# Substitutions in a minibinder against a polymerase little finger domain

Target sequence: MPEFMLDLPVRKLWGIGQVTEQKLETMAVHTCGELQRFSRMELTEHFGKFGLELYDQCRGIDERPVEPDRERKSLSTEETFSTDLETLEECEEKLPELFEELAAEVAQKAATRVITKIFVKLKFSDFNRTTVERAGLPLSLENLRILLAEGFARTGKNVRLLGVGVRFANVPTSEAQLNLL

Starting binder sequence: QRRRRRYTDDEYDEFYDYAEEELDQAAPELLNRFENGGFDDDDDIAEIFDFFYDAFEEFMEDNDPDEDEYEEFFYVFMDVAEEVVEALLRRR

Structure prediction before any mutation:
């Protein structure tokens, strides 16, 4: 409903990050109604082609509402560090927050799904990456620490990004299990 | 009607890794360019956003990902654009 949009905070639009929201604030824009006062040209001058997305979104022109599809394959959370981490201990200090975020997302978005694997992803200072996966382990901070230690040992370089995640079983019947009968 | 999925879980991770690798290589080059040439909040944010928006459009055209993943890949590219601008603002 276009009238519903008038009071909707701009931070509720998709694609809005902190820089975009702060710039909209300097323009005295906090709601979609306030954003609607700007022309395509004005928004393009401030945000480039992304400004055209804002123009449509604030008018309730919904081209791509994002819902997770019916079959989610994985969930993960990750952090890129402004200063690369040099030691395993520094990486381990980051795990609890990543784990808690992941666990909360699993509980919220995928509580009924069967987890088949857990994983840890590392991106290193040379932009190489590695993912350590393990089937048959429950999602827990201790199990993620085991995978982190394994991944960290693979190169010895500093860590630029650390991610943790889970992979789910397919919702349909597995053909591999049928073939074992 | 046949269920359509262009990527499996492993292929999906590979596309995320590819997109992130492209963006991680581009971001340091942009930071260096603007630090050496000066950064102007009013004009340069739009230019940086367009750089990553264009990379996003090229990525979508070249890789033809699942039709339901448009917004998710858009976030990946534009989150990096936001990080580049934020880094430039902090360095002023």
């Amino acid at each position: 409903m276009p009238e519903f949009m008038l009071d909707l905070p701009v931070r509720k639009l998709w694609g809005i990050g902190q820089v975009t929201e702060q710039k909209l604030e300097t323009m005295a824009v906090h709601t979609c109604g306030e954003l609607q006062r700007f022309s395509r040209m004005e928004l393009t001058e401030h945000f480039g082609k992304f400004g055209l997305e804002l123009y449509d979104q604030c008018r309730g022109i919904d081209e791509r509402p994002v819902e997770p599809d019916r079959e989610r394959k994985s969930l993960s959370t990750e952090e890129t560090f402004s200063t690369d981490l040099e030691t395993l201990e520094e990486c381990e200090e980051k795990l609890p927050e990543l784990f808690e975020e992941l666990a909360a997302e699993v509980a919220q978005k995928a509580a009924t799904r069967v987890i088949t694997k857990i994983f840890v992803k590392l991106k290193f200072s040379d932009f190489n990456r590695t993912t350590v996966e393990r089937a048959g382990l429950p999602l827990s901070l201790e199990n993620l620490r085991i995978l982190l230690a394994e991944g960290f040992a693979r190169t010895g370089k500093n860590v630029r990004l650390l991610g943790v995640g889970v992979r789910f079983a397919n919702v349909p019947t597995s053909e591999a299990q049928l073939n074992l009968l | 009607q046949r269920r359509r999925r262009r990527y499996t879980d492993d292929e999906y991770d590979e596309f995320y890794d590819y997109a992130e690798e492209e963006l991680d290589q581009a971001a340091p080059e942009l930071l260096n360019r603007f630090e050496n040439g000066g950064f102007d909040d009013d004009d340069d944010i739009a230019e940086i956003f367009d750089f990553f928006y264009d990379a996003f459009e090229e990525f979508m055209e070249d890789n033809d990902p699942d039709e339901d993943e448009y917004e998710e890949f858009f976030y990946v590219f534009m989150d990096v654009a936001e990080e580049v601008v934020e880094a430039l603002l902090r360095r002023r």

The target was a Y-family DNA polymerase little finger domain-containing protein from a Chthoniobacterales bacterium. All structures and binding effects described here were computed, not measured.

The 92-residue binder initially set acidic side chains from helix 1 against target K121, K123, R129 and R167. Helices 2 and 3 covered a largely nonpolar patch around target W14, V19, F47 and F50. Below, residues belong to the binder unless marked as the target's, and each step is compared with the best design so far, the current lead.

## Step 1: R3Q+D24E+E82F+E86M

R3Q+D24E+E82F+E86M made the binder far less sticky in the prediction, so the starting design stayed. E82 in helix 3 had hydrogen-bonded to the backbone of target G17, V19 and T20, which a phenylalanine side chain cannot do. That may have mattered, but no reliable complex emerged to inspect.

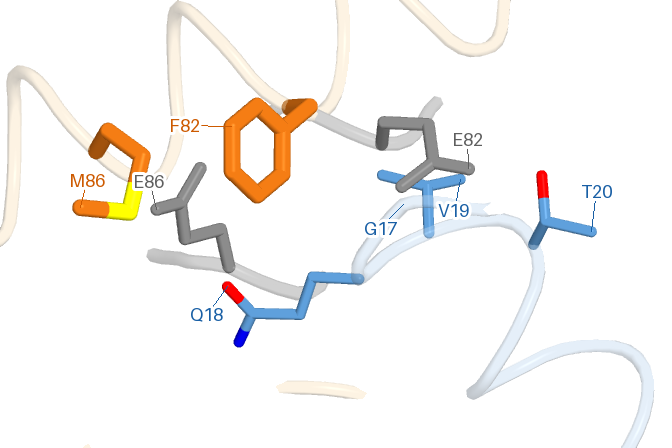
E82F and E86M near target G17, Q18, V19 and T20, with old side chains gray, new ones orange and target residues blue. Dashes in these pictures mark polar contacts in a single prediction; some don't hold up in repeat predictions, and the text doesn't count them.

## Step 2: D13M+F49Y+D68Y+A87I

The D13M+F49Y+D68Y+A87I variant's predicted grip was tighter, and it became the current lead. Two idle helix 3 positions found partners: Y68 lay against target E67 and P68, and I87 against target F127. Y49 added a hydrogen bond to target T20, while M13 gave up a salt bridge to target R167. The added packing plausibly outweighed the salt bridges lost along helix 1.

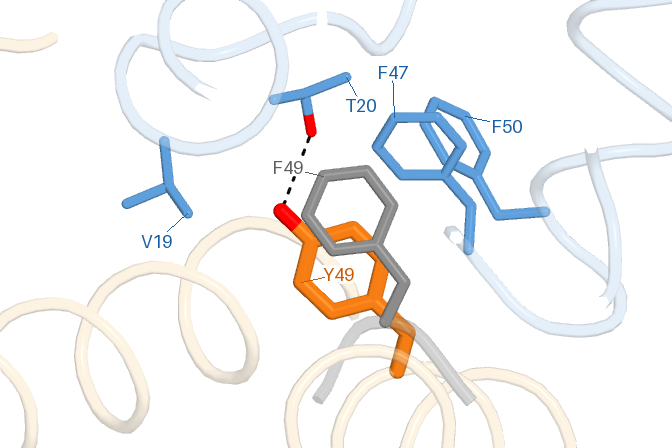
F49Y beside target V19, T20, F47 and F50.

## Step 3: R5I+T8A+E82D

R5I+T8A+E82D was a keeper, predicted to bind better, and became the current lead. In the N-terminal strand, I5 traded salt bridges for packing against target E101 and E105, whose side chains have nonpolar stems. A8 kept the backbone hydrogen bonds to target K73 and S74. The shorter D82 lost its hydrogen bonds to target G17 through T20, so these contacts do not readily explain the gain.

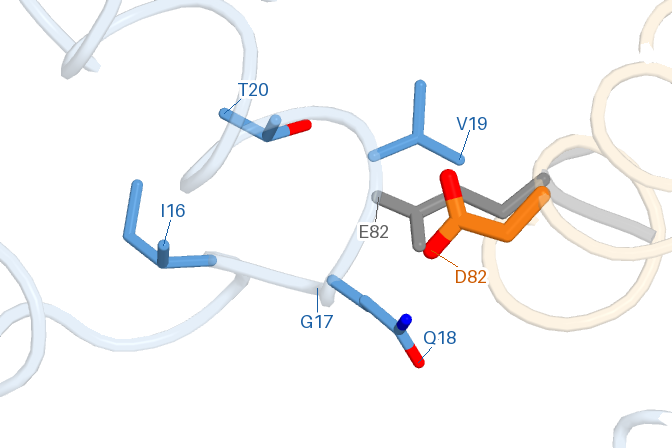
E82D beside target I16 through T20.

## Step 4: E57R+E69D+E71M

E57R+E69D+E71M rendered the modelled binder stickier and was carried forward. In helix 3, D69 formed a salt bridge with target R70. M71 left target W14 and R64 for target G15 and F50, a surface suited to a flexible, nonpolar side chain. Position 57 made no lasting contact either way.

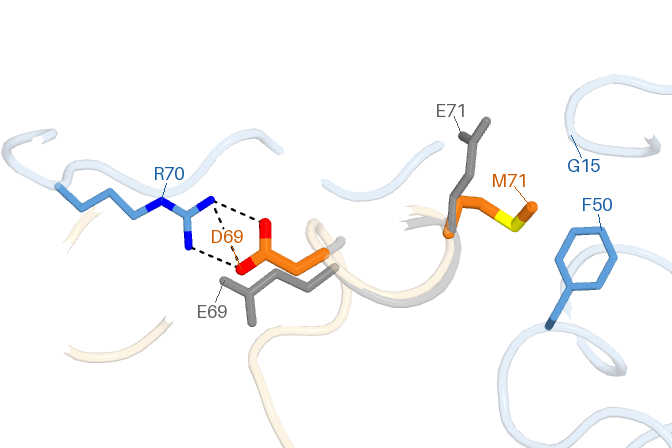
E71M and E69D with target G15, F50 and R70, the old binder overlaid on the new pose.

## Step 5: R2K+A27L+Y53Q+Y68N

With R2K+A27L+Y53Q+Y68N, the computed grip was far looser, and the current lead stood. Y68 had spread across target P65 through P68, and A27 had touched target F127. Losing the ring or crowding the alanine's site could have hurt, but the pose was too uncertain to tell.

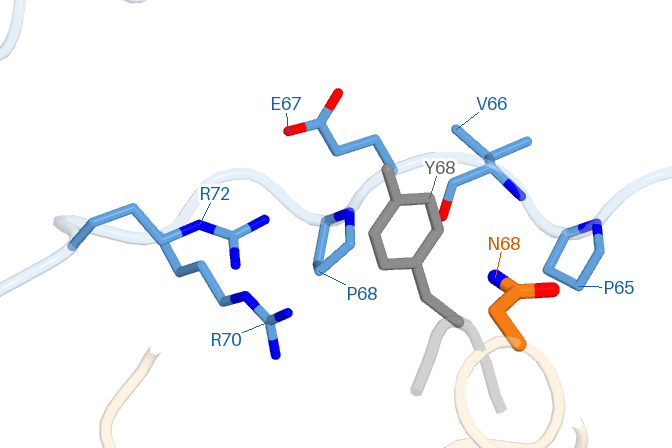
Y68N near target P65 through P68, R70 and R72, the variant overlaid on the earlier pose.

## Step 6: E21D+P28R+F74L

E21D+P28R+F74L was dropped, with far worse predicted binding. In helix 1, R28 exchanged proline's packing against target F127 for a hydrogen bond to target N128. L74 reached target F50 and E53, but the binder shifted, and D69 lost its salt bridge to target R70. New contacts can come at the expense of existing ones.

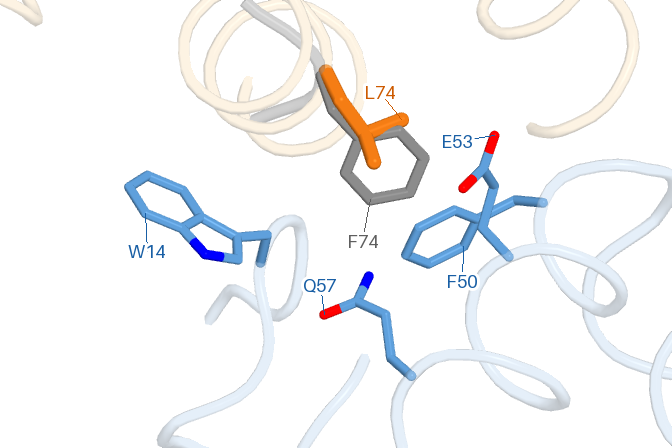
F74L with target W14, F50, E53 and Q57, the old binder overlaid on the new pose.

## Step 7: R2T+A8M+Y70Q+R90Y

R2T+A8M+Y70Q+R90Y left the binder far less sticky in the model and was discarded. T2 and M8 preserved the strand's backbone pairing. However, Q70 lost tyrosine's contact with target K49, and Y90 hydrogen-bonded to target Q22 instead of the backbone of target S82. The pose also moved, obscuring individual effects.

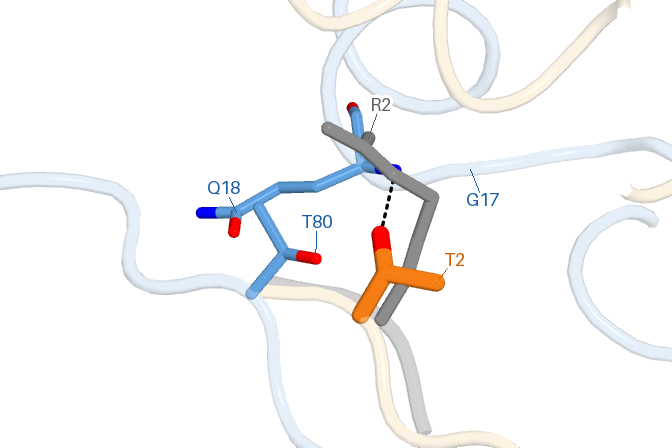
R2T with target G17, Q18 and T80, the old binder overlaid on the new pose.

## Step 8: R2H+R57N+Y68K

The R2H+R57N+Y68K variant's predicted grip was looser, so it was set aside. H2 kept the backbone bond to target T80, and position 57 remained unengaged. K68 lost all of tyrosine's packing along target P65 through P68, suggesting that this loop prefers a broad ring to a flexible, charged chain.

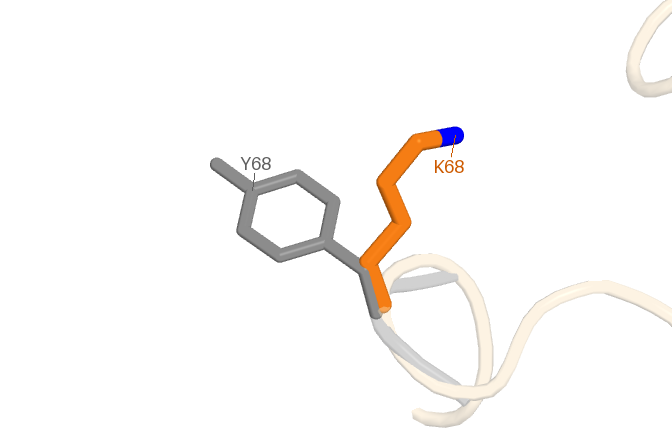
Y68K, the old binder overlaid on the new pose, with no target residue near enough to draw.

## Step 9: R6K+A8L+D10S+E83D

R6K+A8L+D10S+E83D was rejected, being expected to bind far worse. K6 and L8 maintained strand pairing, but S10 lost a salt bridge to target K73, and D83 lost those to target K123 and R160. Aspartate carries glutamate's charge but probably lacked the reach needed here.

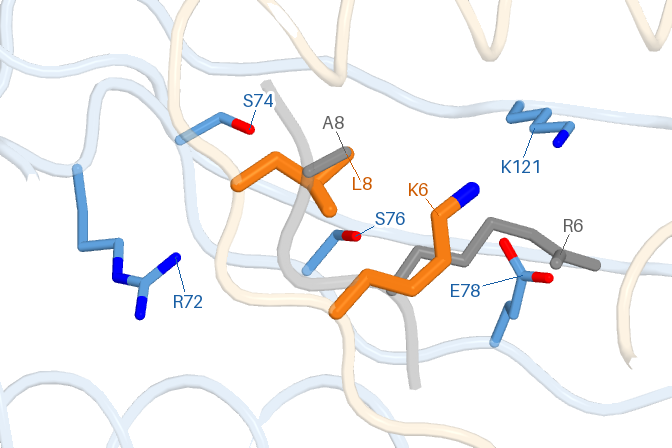
R6K and A8L beside target R72, S74, S76, E78 and K121.

## Step 10: Y7E+P28R+F34Y

Y7E+P28R+F34Y sharply reduced predicted stickiness and was not kept. The strand's Y7 had nestled among target R72, L75 and K109. E7 stayed there and formed salt bridges with both basic residues, but brought its negative charge close to target E105. R28 again abandoned target F127, offering another possible cause, while Y34 made no stable contact.

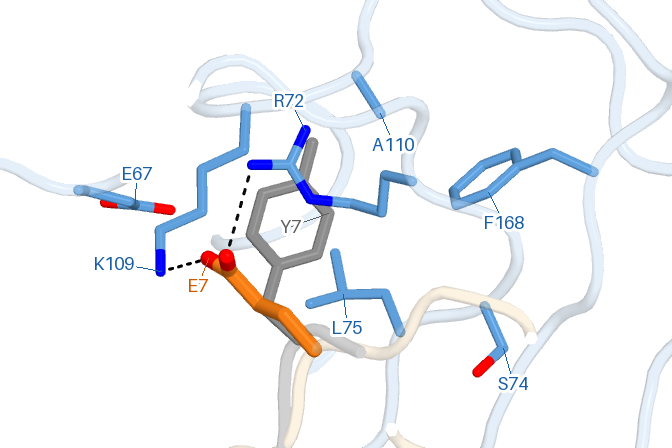
Y7E among target R72, L75, K109, A110 and F168.

## Step 11: R2Y+Y7E+E67A

The modelled grip of R2Y+Y7E+E67A was far looser, leaving the current lead unchanged. Y2 and A67 retained their predecessors' contacts, although the pose shifted. E7 sat near target E67 and E105, where repulsion, together with loss of the ring, may have outweighed its salt bridges.

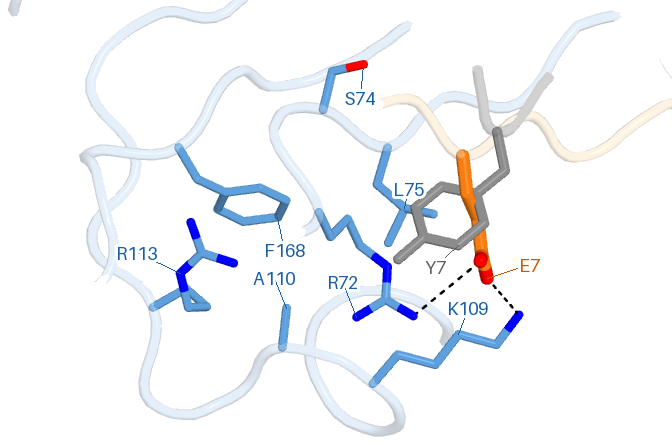
Y7E with target R72, L75, K109, R113 and F168.

## Step 12: I5H+A8Q+Y75Q

I5H+A8Q+Y75Q was dropped for worse predicted binding. Each new residue gained a hydrogen bond: H5 to target T77, Q8 to target S74, and Q75 to the backbone of target G15. Polar groups must shed water to form such bonds, and these may not have repaid that cost.

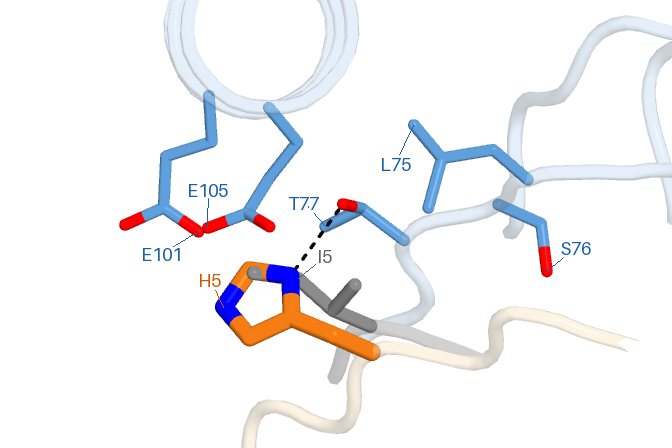
I5H beside target L75, S76, T77, E101 and E105.

## Step 13: Y7E+E67A+Y70R

Y7E+E67A+Y70R made the computed binder far less sticky and was discarded. E7 again faced target E67 and E105, while A67 and Y68 lost their packing against target P65. R70 left target K49 for target W14 and a salt bridge with target E53, apparently too little compensation.

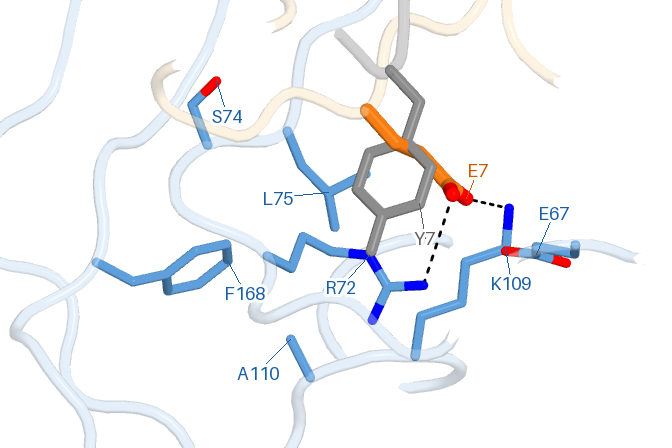
Y7E near target E67, R72, L75, K109 and F168.

## Step 14: R6N+P28M+E67I

The R6N+P28M+E67I variant's expected grip was far looser, and the current lead remained. N6 kept its backbone pairing with target S76 but, being neutral, lost the salt bridge to target E78. M28 still touched target F127, whereas I67 left target P65 in a shifted pose.

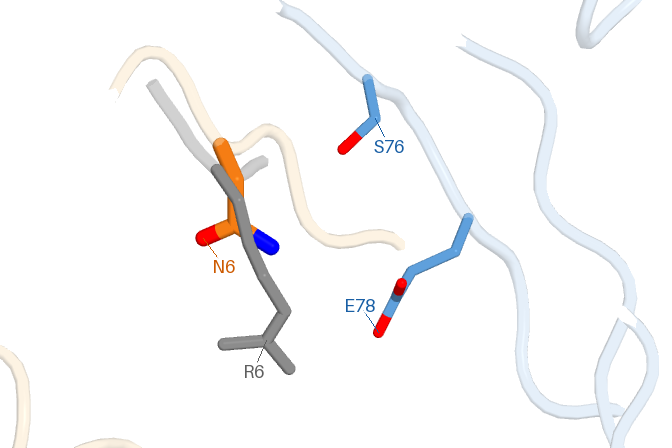
R6N beside target S76 and E78.

## Step 15: R4Q+E20N+Y53I+R90Y

R4Q+E20N+Y53I+R90Y was rejected, with far worse binding predicted. Q4 stayed backbone-bonded to target E78 but no longer packed against it. In helix 1, N20 lost salt bridges to target K121 and R129, plausibly a costly change against this basic surface. Y90 swapped its hydrogen bond to target S82 for packing, I53 made no lasting contact, and the binder shifted.

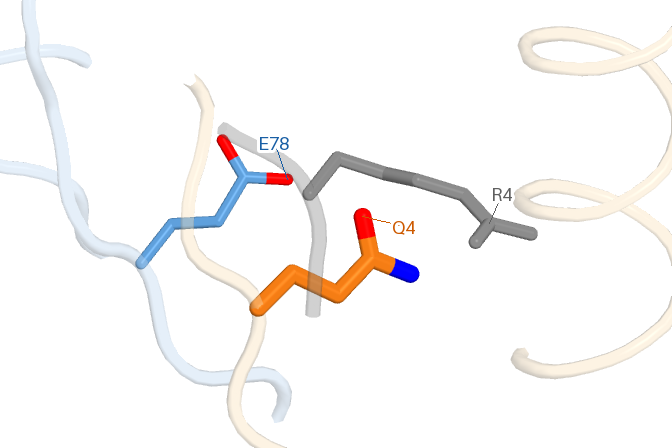
R4Q beside target E78.

## The resulting design

The best design came from step 4 and was predicted to bind far better than the start. It combined D13M+F49Y+D68Y+A87I, R5I+T8A+E82D and E57R+E69D+E71M.

Final sequence: QRRRIRYADDEYMEFYDYAEEELDQAAPELLNRFENGGFDDDDDIAEIYDFFYDAFREFMEDNDPDEYDYMEFFYVFMDVADEVVEILLRRR

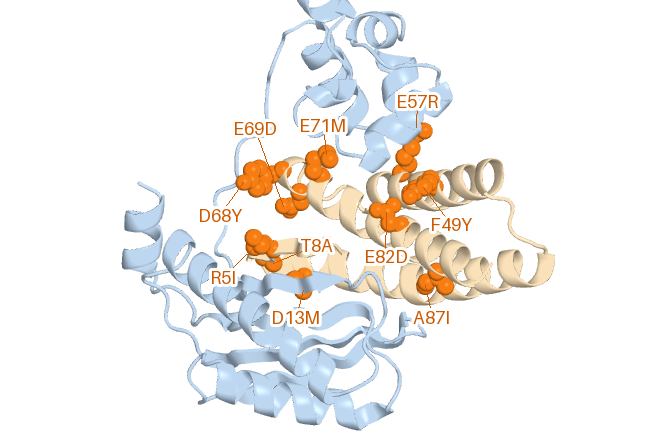
The final complex, with the target pale blue, the binder pale orange and side chains that differ from the start as orange spheres.

## What this target wants from a binder

No substitution was tested alone, so individual preferences are inferences. The predictions favored an N-terminal strand paired with the target backbone between target K73 and T80. Pairing alone was not enough: the best design also had nonpolar I5, aromatic Y7, small A8, and arginines at positions 4 and 6 against target E78.

On the helices, the predictions favored an aromatic ring at position 68 along target P65 through P68, nonpolar M71 against target F50, and A27, P28 and I87 around target F127. Acidic D10, E20, D69 and E83 matched basic target residues, with glutamate's length apparently useful at position 83.

The predictions argued against placing glutamate at position 7, removing the rings at 68 and 70, replacing P28 or R90, and trading nonpolar packing for extra hydrogen bonds.